# Designing a minibinder against a Pedobacter HEPN protein

The binder covers a mostly helical surface where hydrophobic side chains lie among acids and amides. The target is a HEPN AbiU2-like domain-containing protein from an unclassified Pedobacter, possibly just one domain of it. All structures and binding outcomes here are computed predictions, with no affinity measurements behind them.

Target sequence: MDKTSFPLVILKEIKVLMKELHALLTTNNQIIEIYDYPSALIAYRSISVNEFYFDVMGPTVIGDEIIYRLHLCPTDETNQGISSYDLNIKNLTIRFKEWIELMKEYDSFSFTDDDVITKQYETEFYSDWEILDEDADDKAFEPDKQVLLYNWLTLLEHDLKSNEMVQEDDQIVEETAQLRADIQNLTKRQFILRFAKLMSKVKKTGLKLLYDVFDMAKKEALKKLLYGGIDVIGDITQHIHLL

Starting binder: MQEIIDFLKNLRDRQGYGDIFQDSIDFLEDNLGMDPRDALSEAIEQAENDPDPDDTKIRVLKAMRDSGFGQ

Co-folded model of the target and the binder:
Amino acid sequence: MDKTSFPLVILKEIKVLMKELHALLTTNNQIIEIYDYPSALIAYRSISVNEFYFDVMGPTVIGDEIIYRLHLCPTDETNQGISSYDLNIKNLTIRFKEWIELMKEYDSFSFTDDDVITKQYETEFYSDWEILDEDADDKAFEPDKQVLLYNWLTLLEHDLKSNEMVQEDDQIVEETAQLRADIQNLTKRQFILRFAKLMSKVKKTGLKLLYDVFDMAKKEALKKLLYGGIDVIGDITQHIHLL
Amino acid sequence: MQEIIDFLKNLRDRQGYGDIFQDSIDFLEDNLGMDPRDALSEAIEQAENDPDPDDTKIRVLKAMRDSGFGQ
């Protein structure tokens, strides 16, 4: 945000708003994430269902009150549609809490044994690829690791597209590309959560698919990327290049 | 090339790396017609020859070139 975009009094309120919303994000960072929406002051979405969002637009002054335009989806538990509101900081914060609770309800809901099985696979992948870094909740991966993860996901996407078990417009391919695009916007833990969700869907599609696309070479490269030191990154770069 | 530039701009603007990438961004923007691998090699050489080289900058540029980022 550019300091010259608003008078100081408005910048001070935006700072208070950002602090309040960040506190709520931090305690719910396994369910929701910040995402890049260029026209928004700040934008949040559900990690599980990227179509569910809470987009805060820049403020305007109406009378002597600072008002934020909110676009959100879903509106509430009975209306999955999009709604727009003009809210002051207090009501905006209340609405964010309500939207977070709605996201929790959606995440806990399951239709079938297949959903339970997919969630079980997700838990297994998350555990197997757990990030132990002290900054995992606060920071993205180091910049050179971001580059290598980007290319690693490019190889994964290519192998998914090439596999006979994956249909042309399969959601798994799109989700792989989206995770790749979001690497720079995710904390380390958010990345692993989304990776686990992606790989759980690959495994649910078939163990043969999982073995074909997440082979020994990709596993070793990812282990070195996630758990290796800086000196190991040079070796990983050469392996990715040869692939 | 634009993927490389956008990635470096994110590091500058949103991840707190400040201006250490700015020279590389400016060079790449001035040379959009170059092969990305060749442009990255030149940017790496410039970074290595800096009187006060930045190790993070060099590692990122080398990772991009050697892995074929954006190609």

The binder has 71 residues and meets the target mainly through helices 1 and 4. Below, residues numbered above 71 belong to the target, and all others to the binder. Each round makes two substitutions in the parent sequence, the best design so far, and is compared with it.

## Round 1

Problem: What does L11→F/D66→K do to the starting binder?

Solution: The pair is predicted to be beneficial and enters the parent sequence. In helix 1, L11 touches target P143, while the larger F11 also reaches Q146, plausibly covering more surface. In helix 4, K66 gives up aspartate's contact with T237 and finds no steady partner.

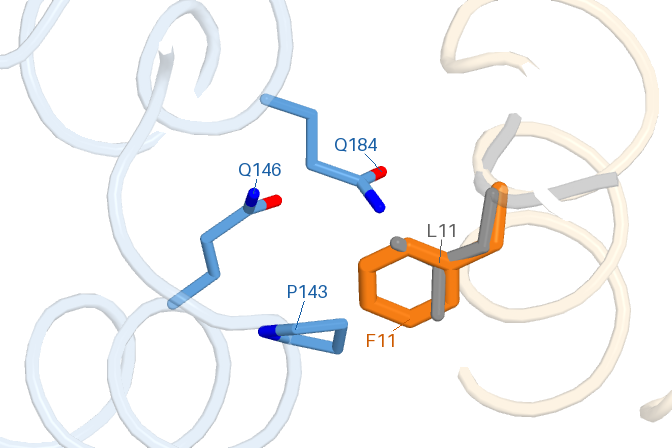
L11→F near target P143, Q146 and Q184, with the old side chain gray, the new one orange and target residues blue. In every panel, a dashed line is a polar contact in that particular model; the text goes by what most predictions agree on, which may be fewer bonds.

## Round 2

Problem: How does F7→M/R59→W fare?

Solution: It is predicted to be strongly deleterious. In helix 1, M7 keeps V147 and Y150 but loses the ring's contacts with Q146, I183 and Q184. In helix 4, W59 touches D144 and I230 but cannot replace arginine's salt bridge to D144. Either loss could matter.

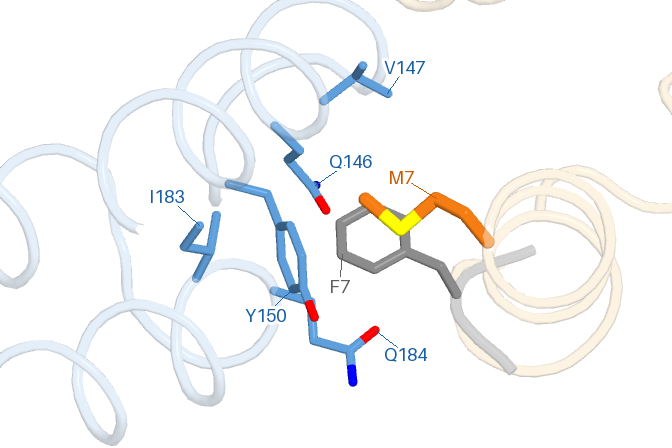
F7→M among target Q146, V147, Y150, I183 and Q184.

## Round 3

Problem: What follows from R59→V/F69→K?

Solution: The prediction is strongly deleterious, with no reliable binding arrangement. Valine cannot pair with D144's charge, and lysine replaces a loop ring that rests against V147 and Y150. Both are plausible causes.

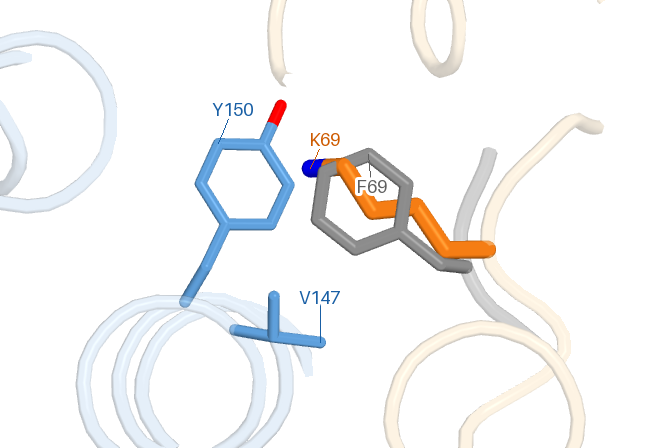
F69→K, overlaid on the earlier design's pose, near target V147 and Y150.

## Round 4

Problem: What happens with R59→H/S67→Q?

Solution: These substitutions are also predicted to be strongly deleterious, leaving the binder's placement uncertain. Histidine is shorter than arginine and mostly uncharged, so probably a poor partner for D144. In helix 4, glutamine adds length where serine touches N151.

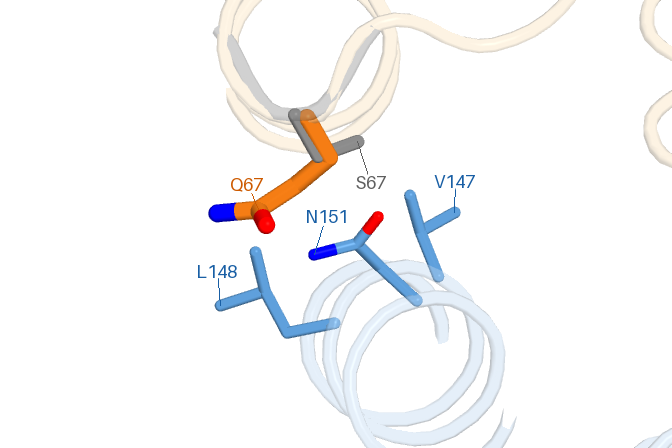
S67→Q, overlaid on the earlier design's pose, near target V147, L148 and N151.

## Round 5

Problem: How does F11→L/S24→A compare with the parent sequence?

Solution: It is predicted to be deleterious. L11 keeps P143 but loses Q146, and F7 loses I183. Position 24, in helix 2, has no steady target contact either way, which suggests that the ring at 11 contributes to the gain in round 1.

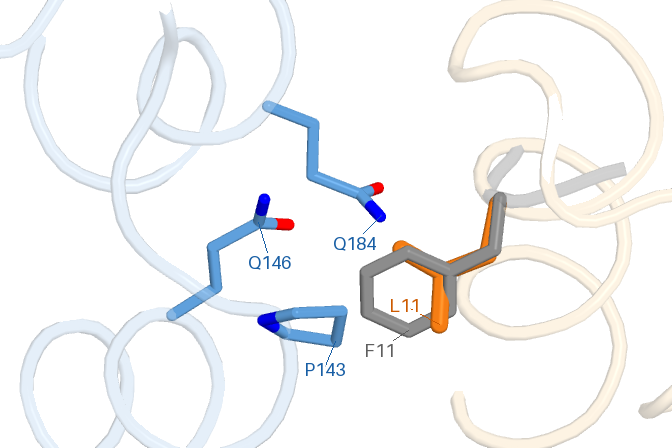
F11→L near target P143, Q146 and Q184, with the old binder overlaid on the new pose.

## Round 6

Problem: What does V60→F/M64→A do in helix 4?

Solution: A deleterious effect is predicted. F60 keeps P143 and trades D144 for V147, but A64 only grazes V147, and F7 and A63 lose it. The new ring apparently fails to compensate for the thinner packing around this hydrophobic residue.

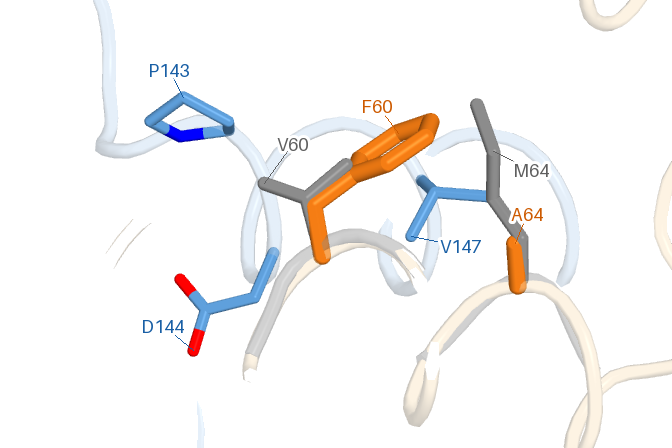
V60→F/M64→A near target P143, D144 and V147, with the old binder overlaid on the new pose.

## Round 7

Problem: What comes of F7→W/S67→T?

Solution: This pair is predicted to be beneficial and is carried forward. W7 retains phenylalanine's contacts and adds a hydrogen bond to Q184, as an indole NH can. T67 keeps N151 and reaches I240, perhaps through its extra methyl group. Either may help, although F11 loses Q146.

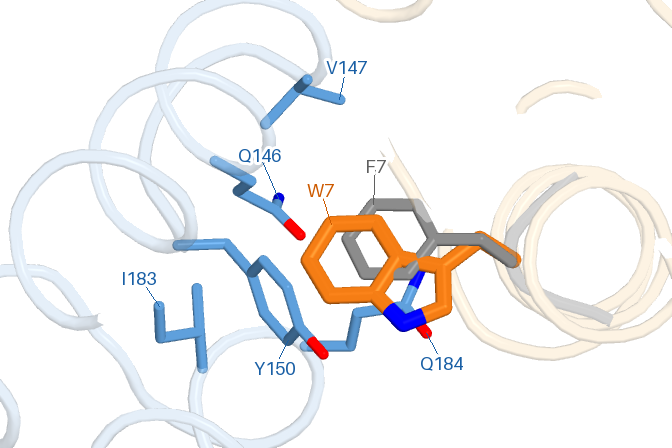
F7→W among target Q146, V147, Y150, I183 and Q184, with the old binder overlaid on the new pose.

## Round 8

Problem: How does Y17→V/K66→G fare?

Solution: The predicted effect is strongly deleterious. The loop residue Y17 lies against P143, which valine scarcely reaches. K66 touches T237 in this parent, whereas glycine only brushes I240 and H241 and may loosen helix 4.

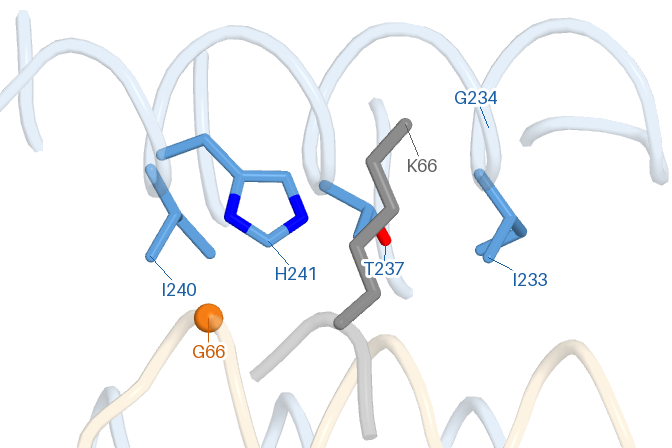
K66→G near target I233, T237, I240 and H241.

## Round 9

Problem: What does Q15→L/Q71→S change?

Solution: It is predicted to be strongly deleterious. In helix 1, Q15 hydrogen-bonds to Q146 and the Q184 backbone, while nonpolar leucine merely touches Q184. W7 also loses Q146 and V147. Terminal position 71 has no steady partner before or after, making position 15 the likelier cause.

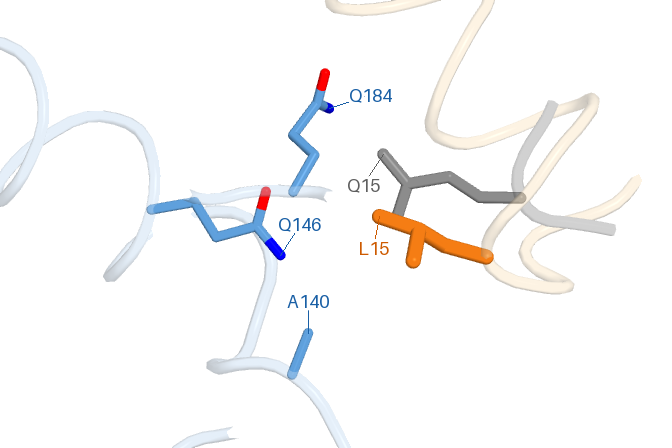
Q15→L near target A140, Q146 and Q184.

## Round 10

Problem: What is the effect of R59→N/M64→L?

Solution: Strongly deleterious, according to the prediction. L64 touches V147 as methionine does, and N59 still touches D144, but the salt bridge is gone. This points to a need for positive charge at 59, without excluding an effect of leucine.

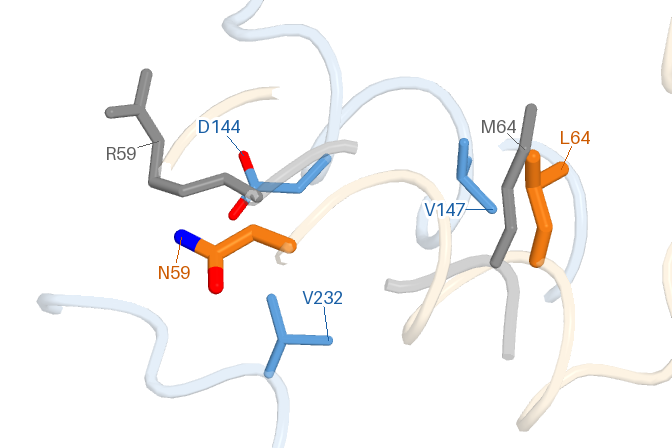
R59→N/M64→L near target D144, V147 and V232.

## Round 11

Problem: How does W7→A/Q71→M compare?

Solution: The pair is predicted to be strongly deleterious. Alanine keeps none of tryptophan's target contacts, and E3, N10 and Q15 lose interactions too. Position 71 remains without a steady partner, so W7 probably anchors helix 1.

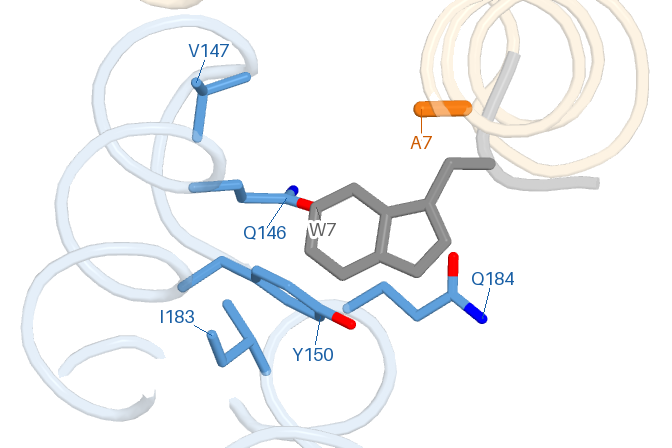
W7→A among target Q146, V147, Y150, I183 and Q184.

## Round 12

Problem: What follows from E3→M/M64→F?

Solution: A beneficial effect is predicted, and both join the parent sequence. In helix 1, M3 exchanges glutamate's hydrogen bond to Y150 for packing, which suits an aromatic partner. F64 keeps V147, R59 gains a salt bridge to E142, and A63 reaches D144, while K66 leaves T237. Neither substitution can be credited alone.

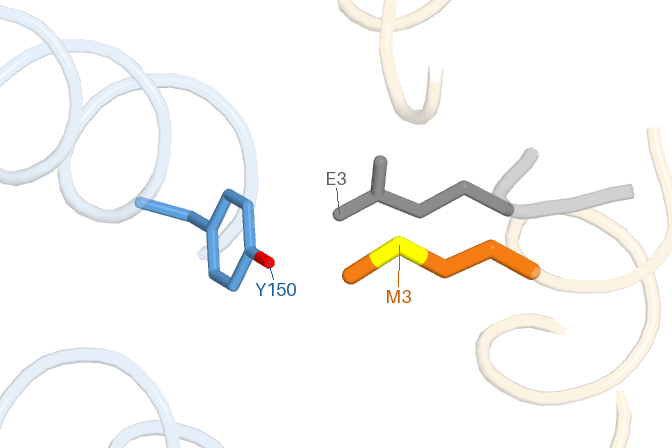
E3→M beside target Y150.

## Round 13

Problem: What happens with K66→M/F69→Y?

Solution: Together they are predicted to be strongly deleterious. K66 now touches L243 and hydrogen-bonds to its backbone, whereas M66 shifts to I233 and I240. Y69 loses V147 and Y150, perhaps because its hydroxyl fits poorly there. The bridge from R59 to E142 also disappears.

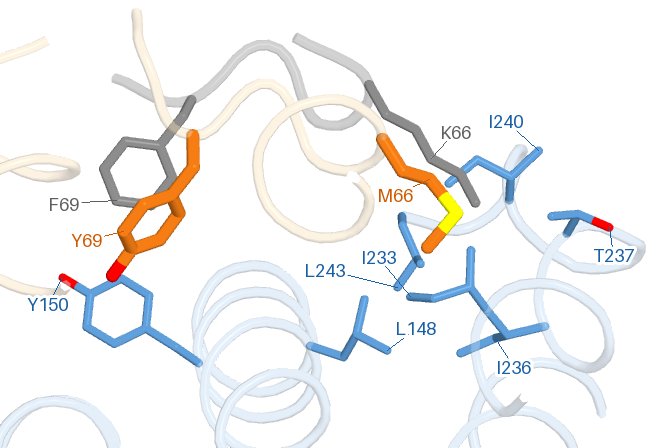
K66→M/F69→Y near target Y150, I233, I240 and L243.

## Round 14

Problem: What does N10→T/Q15→R do in helix 1?

Solution: The prediction is strongly deleterious. T10 still touches Q184 but lacks asparagine's hydrogen bond to it. R15 makes no steady target contact, suggesting that a long, charged donor cannot stand in for glutamine.

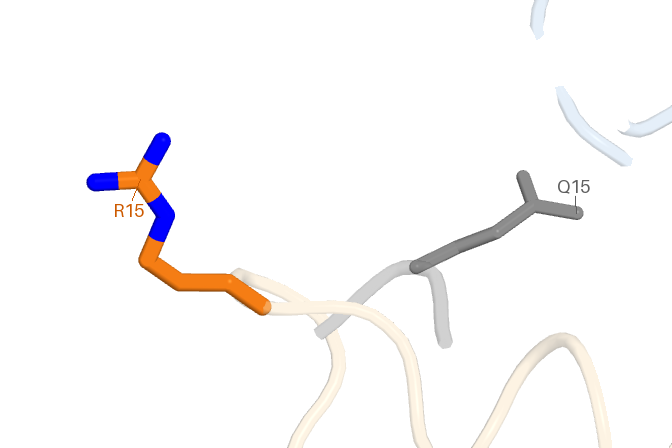
Q15→R, with the old binder overlaid on the new pose and no target residue close enough to draw.

## Round 15

Problem: How does Q15→F/F64→A fare?

Solution: It is predicted to be strongly deleterious, and no dependable pose emerges. Phenylalanine cannot supply glutamine's hydrogen bonds, while alanine removes the ring against V147. Either could unsettle the interface.

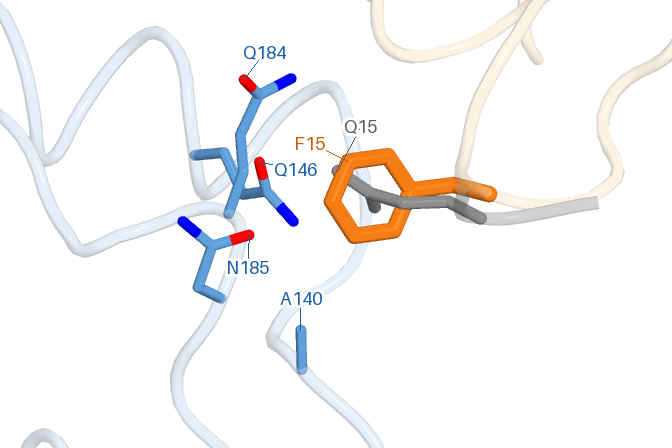
Q15→F near target A140, Q146, Q184 and N185.

## Round 16

Problem: What comes of F11→H/F69→S?

Solution: A strongly deleterious result is predicted, again without a trustworthy placement. Both substitutions put polar groups where hydrophobic rings meet the target, at P143 for F11 and at V147 and Y150 for F69, probably weakening the packing.

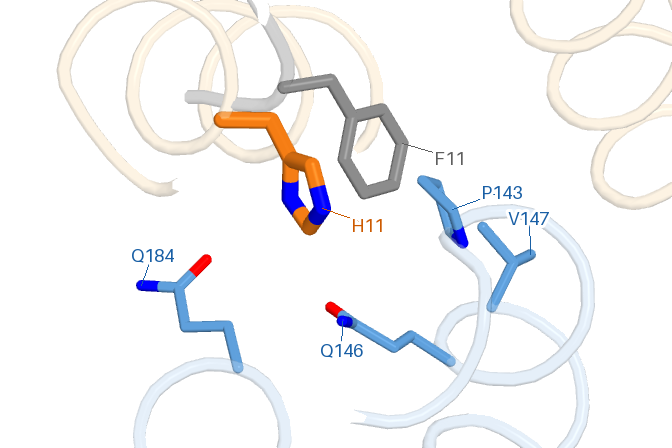
F11→H near target P143, Q146, V147 and Q184.

## Round 17

Problem: What is the effect of Y17→I/F69→I?

Solution: These loop substitutions are predicted to be strongly deleterious. I17 keeps P143 and I69 keeps V147 and Y150, so their own contacts do not explain the result. Elsewhere, R59 loses E142 and A63 loses D144, possibly reflecting a shifted fit.

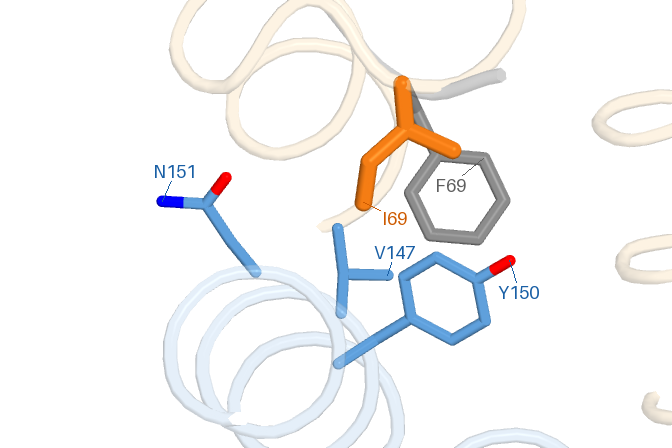
F69→I near target V147, Y150 and N151, with the old binder overlaid on the new pose.

## What this target wants from a binder

The best design comes from round 12 and carries E3→M/F7→W/L11→F/M64→F/D66→K/S67→T. It is predicted to be far better than the start, with a confidently modelled interface.

Final binder: MQMIIDWLKNFRDRQGYGDIFQDSIDFLEDNLGMDPRDALSEAIEQAENDPDPDDTKIRVLKAFRKTGFGQ

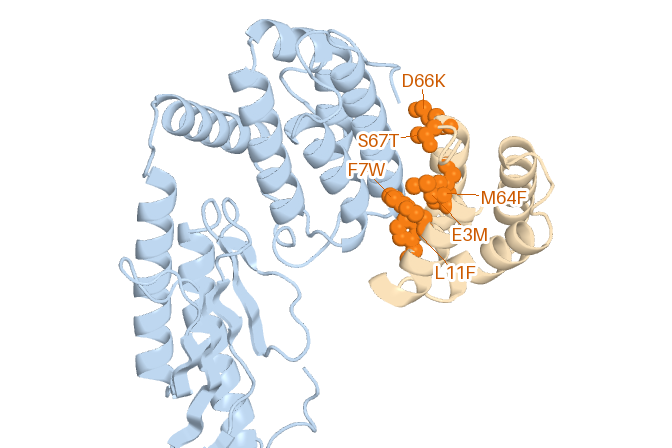
The final complex, with the target pale blue, the binder pale orange and side chains that differ from the start as orange spheres.

The predictions favor aromatic cover over the target's P143, V147 and Y150. W7 spans V147, Y150 and Q184, F11 and Y17 meet P143, F64 meets V147, and F69 lies against V147 and Y150. M3 adds packing at Y150, while compact V60, A63 and T67 line helix 4.

Around this patch, they favor specific polar partners: R59 for acidic E142 and D144, N10 for Q184, Q15 for Q146 and the Q184 backbone, and K66 for the L243 backbone.

Because substitutions come in pairs, these individual preferences are inferences. The predictions argue against removing the charge at 59, replacing the amide at 15, shrinking 7 or 64 to alanine, trading the rings at 11 and 17 for smaller groups, or changing F69, even to tyrosine.